# A minibinder against Bacillus anthracis UPF0758 protein BAMEG_4721

Target sequence (BAMEG_4721): MNGIRDVVKEEQPRERLLLEGAGSLSNRELLAVLLRTGSKEESVLKLSDKILHHFDGLRMLKDATLEELVSIHGVGVAKATQLIAAFELGRRMVRLEYQNRYSIRSPEDCATYMMEEMRFLQQEHFVCLYLNTKNQVIHRQTIFIGSLNSSIVHPREVFKEAFRRAAASIICLHNHPSGDPAPSREDIEVTKRLVECGRIIGIEVLDHIIIGDHKFVSLKEKGHI

Starting binder (63 residues): MSLMERLGWGENATERERELLELVLKVFREIFAGDDLSEEERFEQAERNRPNLERGYEKLKRR

Here is the predicted structure of the unmutated complex.
């Protein structure tokens, strides 16, 4: 229960990772886990801070060269190569995911992607697909289950997940258990509210697809948005 | 240091441009209002989303 408080300071980020998961750690703590140790002159946490400040955050650090890294006092070839290898593995994992992601290029693509999962649902499910700049699905989230209206589907819940995923755009969907995909006034009102919020924060709501029984309606194609 | 200053926004901006940048950031903060994000976590989210937030600002500026 209280094991973290009894560990030496340089081991604390590793113990937090074990007890609380990697997502709970700050950038400096994650870097400290990768580096394992500091130098004779400073702790691994102070060394991690120094590295992050040298590169002004992660954006510049991810592309750091060996020469740039070893120029930092306390970072030798061993530590620098460990960082470069970790960052290269991260790039490869992202690249592999892009190769396997479903691309949406039309309302028909979106409907095909979701039809079998949604057409039999016995309640309305409001679902958002979160897309990258290449229109590939990076995340899917059910936002609400039940009859839709603009007071229940809140932009905060839709866009919070988009920010967490750094999505470029969103496609919304919901099903009509009746099998008839014709939009209600509420369907259109909810969508217009989300579109306007997306314009302000730069995460475009591309469409709203209503799923019926082997049928769909695109609100964008119908001219509602 | 404010989120706008940490992002390097608003330097040499007109008063209107600064108001639009503040609006974008206000909406961004409101989306996370119920979450227990530290100031560092909030900056990390804003930095990850910089391309989106800048796009929103540019669209507002054109209106």

The site centred on two helical stretches of the target and their adjoining loops. One carried F159 and F163 among the basic residues R156, K160 and R164. The other carried E196, R199, I200 and I201, and led into G202 and I203. The binder faced them with its second and third helices.

All structures and outcomes here came from computation, and none from experiment. Each trial made one or two swaps in the incumbent, the best design up to that point, and was judged against it.

## Around target R199 and I200

Trial 1 made A13S/V24L. The binder's A13 lay in a loop with no steady target contact, and V24, in helix 2, grazed target I200. Predicted binding was reduced, and the starting design remained the incumbent. S13 found no steady partner, L24 brushed target I200 and I201, and binder V27 lost its packing against I200. The larger leucine may have displaced its neighbour, although neither swap was tested alone.

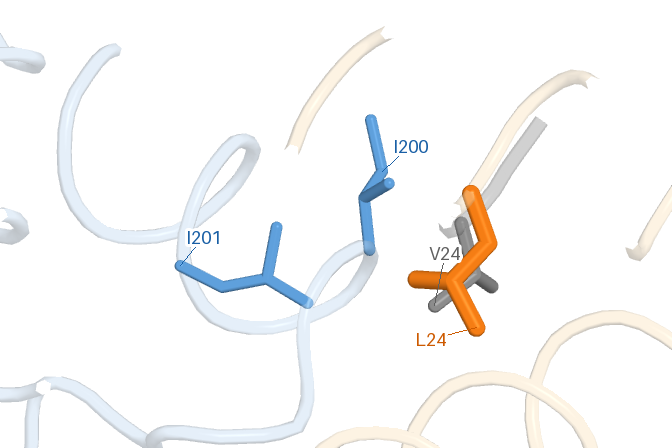
V24L beside target I200 and I201, with the old side chain in gray, the new one in orange and target residues in blue. Dashes in these pictures mark polar contacts in a single prediction; the text follows the consensus of the predictions, so the two can differ.

Trial 2 made Y57F/K59N in helix 3, where Y57 lightly touched target I200 and K59 just reached target E204. Predicted binding was greatly improved, and both swaps were carried forward. F57 still only grazed I200, but N59 lay against target R199 and hydrogen-bonded to its backbone, while binder R55 gained packing on target G202. The contacts suggest that the short amide suited this helix end, but the gain can be credited only to the pair.

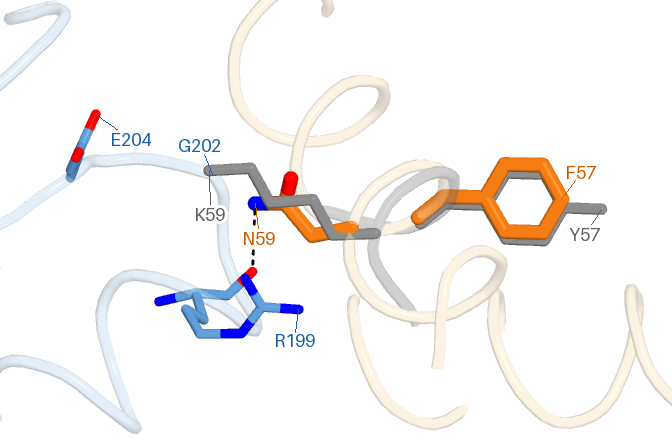
Y57F/K59N with target R199, G202 and E204.

## Across both target helices

Trial 3 made I31W/G56L. In binder helix 2, I31 rested against target F159, K160 and F163, while G56 in helix 3 skimmed the target from R199 to G202. By the model, this variant was far less likely to bind, and it was dropped. It could not be placed reliably on the target. Both swaps added considerable bulk close to the target surface, so either could have kept the helices from seating.

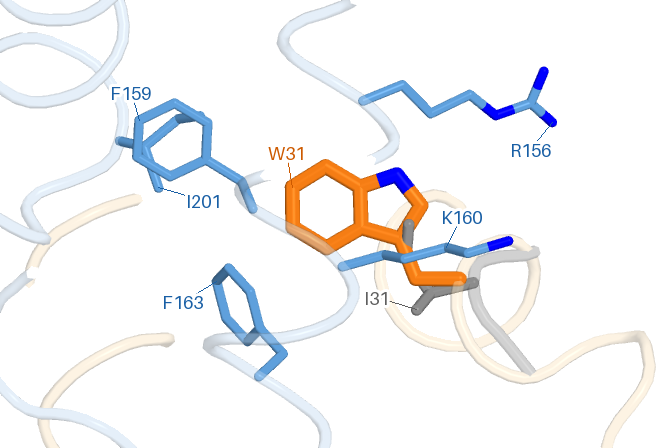
I31W with target R156, F159, K160, F163 and I201, the old binder laid onto the new pose.

Trial 4 made L23R in helix 2, where the leucine had only glancing contact with target I200. The variant was expected to be a stronger binder and became the incumbent. R23 lightly touched target E196 as well as I200. A positive charge near that glutamate may have helped, but no salt bridge appeared, and such faint contacts explain little.

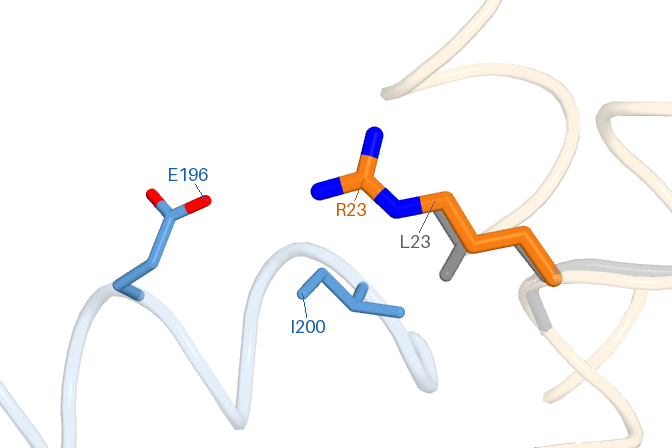
L23R with target E196 and I200.

## The binder's third helix and tail

Trial 5 made R55E, replacing an arginine that lay against target G202 and hydrogen-bonded to its backbone. The swap was predicted to be damaging and was not kept. E55 retained the packing without the hydrogen bond, and binder L60 came away from target I200. New contacts between binder E44 and target N27 did not compensate. A charged glutamate cannot donate a hydrogen bond to a backbone carbonyl, which probably contributed to the loss.

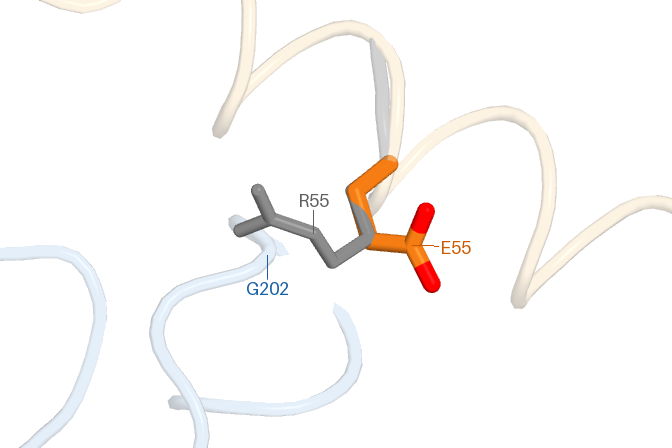
R55E with target G202, the old binder laid onto the new pose.

Trial 6 made L60E/R63Y. The binder's L60 sat against target I200, and its terminal R63 formed a salt bridge with target E196 while lying against the similarly charged target R199. Predicted binding fell sharply, so the incumbent stood. The model found no dependable bound arrangement. Placing a carboxylate against isoleucine or removing the salt bridge could each have been costly, and this trial alone could not separate them.

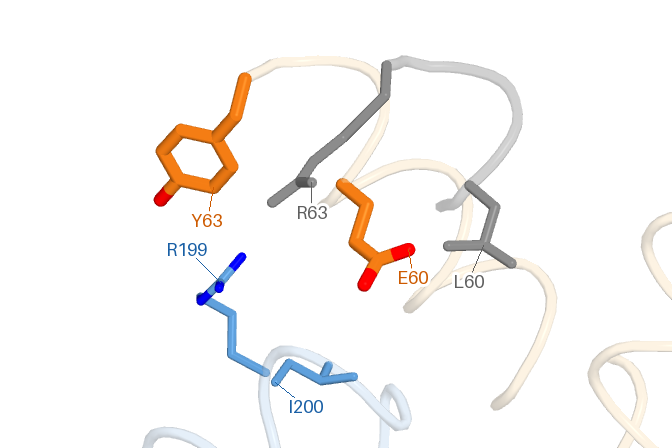
L60E/R63Y with target R199 and I200, the old binder laid onto the new pose.

Trial 7 made N59R, replacing the asparagine that packed against target R199 and bonded to its backbone. A weaker binder was expected, and N59 stayed. R59 traded those contacts for a salt bridge with target E204, while binder R55 and L60 lost their packing on target G202 and I200, respectively. Like the original lysine, arginine is long and basic, and it may have held this helix less snugly than asparagine did.

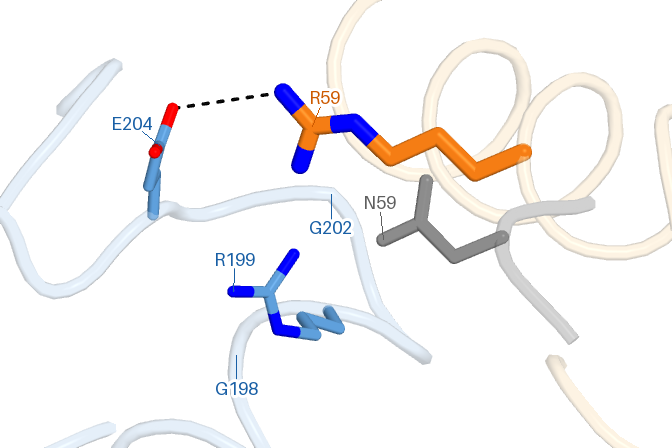
N59R with target G198, R199, G202 and E204.

Trial 8 made F57L, where the ring just brushed target I200. Predicted binding was essentially unchanged, and the incumbent kept F57. L57 had no steady target contact, though binder E47 gained a salt bridge with target R59 and binder R48 settled against target A166. The ring's light touch therefore seemed to contribute little.

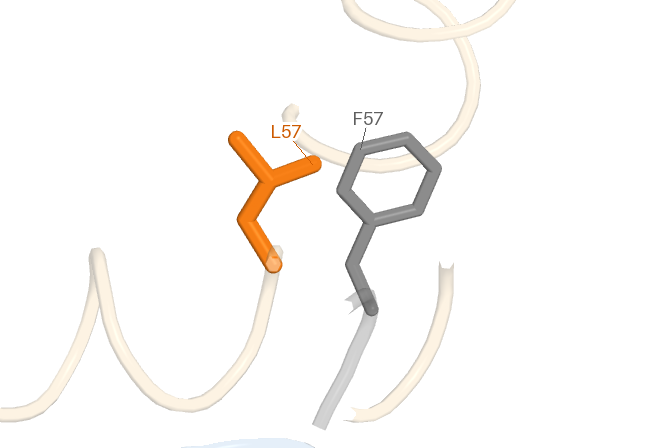
F57L, with no target residue close enough to be drawn.

## The binder's second helix opposite target I200

Trial 9 made V27I, where the valine nestled against target I200 and I201. The model rated the variant less likely to bind, and it was set aside. I27 touched the same residues, and contacts were even added elsewhere, including a salt bridge from binder D35 to target R156. The contacts did not explain the result, though the extra carbon may have strained a close fit.

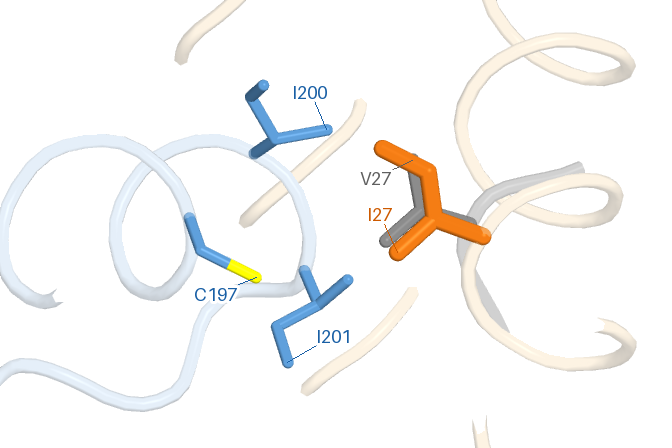
V27I with target C197, I200 and I201.

Trial 10 made R23K, exchanging the arginine that skimmed target E196 and I200. The swap was predicted to be tolerated, with no real gain, so R23 remained. K23 grazed only I200, and binder N59 lost its packing on target R199. Either long, basic side chain apparently served at this peripheral position, even without touching E196.

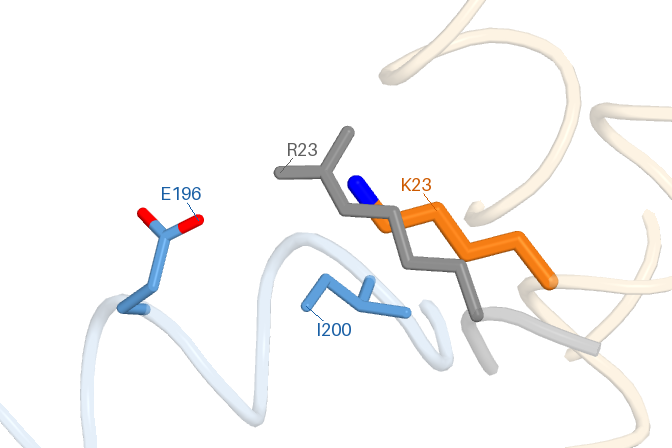
R23K with target E196 and I200.

## Around target F163

Trial 11 made F28Y in helix 2, where the ring leaned on target F163. Predicted binding was reduced, and F28 was retained. Y28 still met F163, but binder R48 lost its hydrogen bond to the backbone of target R164, and binder N59 lost its packing on target R199. Accommodating the hydroxyl may have shifted the binder enough to loosen these contacts.

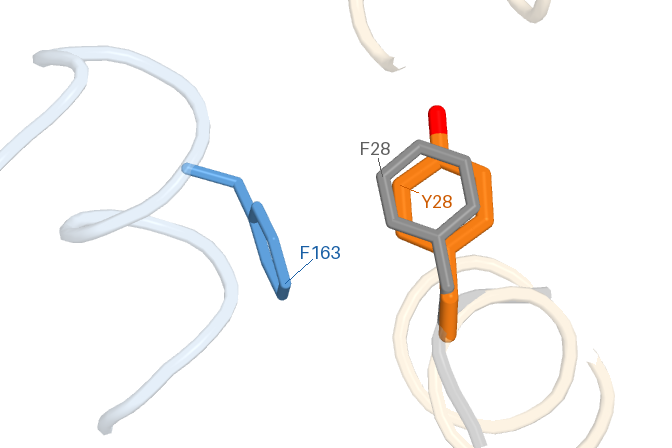
F28Y with target F163.

Trial 12 made N49K in helix 3. The asparagine both packed against target F163 and hydrogen-bonded to its backbone. This swap was predicted to be severely damaging and was discarded. K49 still touched F163 but lost the hydrogen bond. Binder F28 and I31 both came off F163, and I31 also left target K160. Lysine was probably too long to reproduce the amide's geometry, disrupting the neighbouring hydrophobic contacts as well.

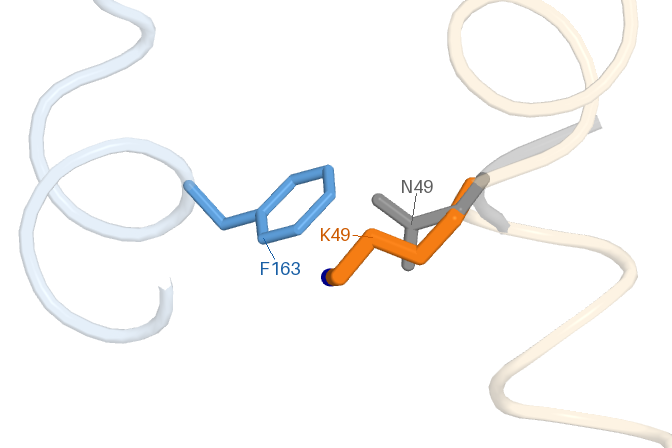
N49K with target F163, the old binder laid onto the new pose.

Trial 13 made F32M in helix 2, where the ring rested on target K160 and F163. Predicted binding was slightly improved, making this the incumbent. M32 kept both partners, although binder D35 lost its packing and salt bridge with K160. Flexible methionine may have fitted a little more easily, but the contacts gave no clear reason for the gain.

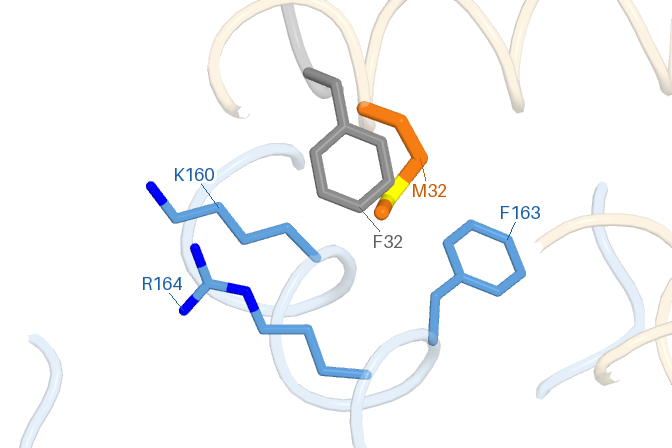
F32M with target K160, F163 and R164.

## The binder's C-terminus

Trial 14 made R63Y alone, replacing the arginine that paired with target E196 and lay against target R199. Predicted binding stayed about the same, and R63 was kept. Y63 gave up the salt bridge but packed against R199 and hydrogen-bonded to it, perhaps an even trade. This pointed to L60E as the likely cause of the loss in trial 6, although that variant lacked F32M.

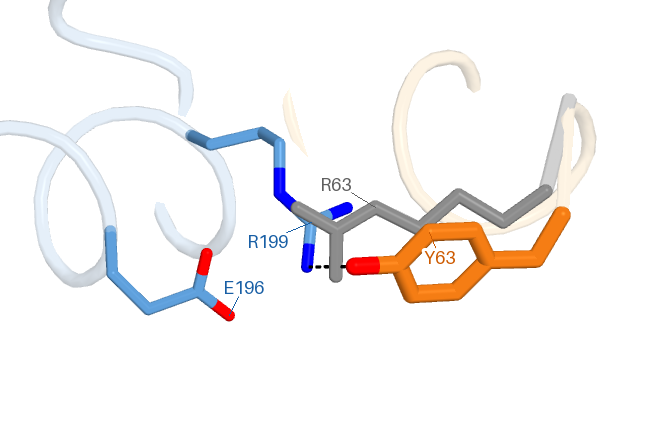
R63Y with target E196 and R199.

## The whole interface

The best design of the series carried L23R/F32M/Y57F/K59N. It was expected to be a far stronger binder than the starting design, and its interface was modelled with confidence.

Final binder: MSLMERLGWGENATERERELLERVLKVFREIMAGDDLSEEERFEQAERNRPNLERGFENLKRR

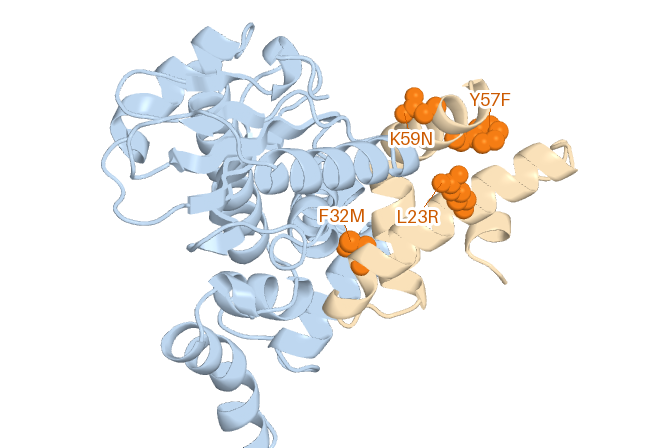
The final complex, with the target in pale blue, the binder in pale orange and the side chains changed by L23R/F32M/Y57F/K59N as orange spheres.

The predictions favored closely fitted hydrophobic side chains on two target patches. Binder F28, I31, M32 and L53 gathered around target F163, with methionine slightly preferred to phenylalanine at 32. Binder V27 covered target I200 and I201, joined on I200 by binder L60.

Around these patches, they favored hydrogen-bond donors that reached the target backbone: asparagine at binder position 49 for F163, arginine at 55 for G202 and asparagine at 59 for R199. Binder R48 and N52 also bonded to backbone, and D35 paired with target R164, but these positions were never varied. The binder's edges allowed more choice, accepting arginine or lysine at 23, phenylalanine or leucine at 57, and arginine or tyrosine at 63.

The predictions argued against even small additions at binder positions 27 and 28, long basic replacements for the asparagines at 49 and 59, and glutamate at 55 and probably 60. Extra bulk at 24, 31 and 56 was also suspect, though tested only in paired swaps. In these models, a new salt bridge was a poor exchange for close packing and a backbone hydrogen bond.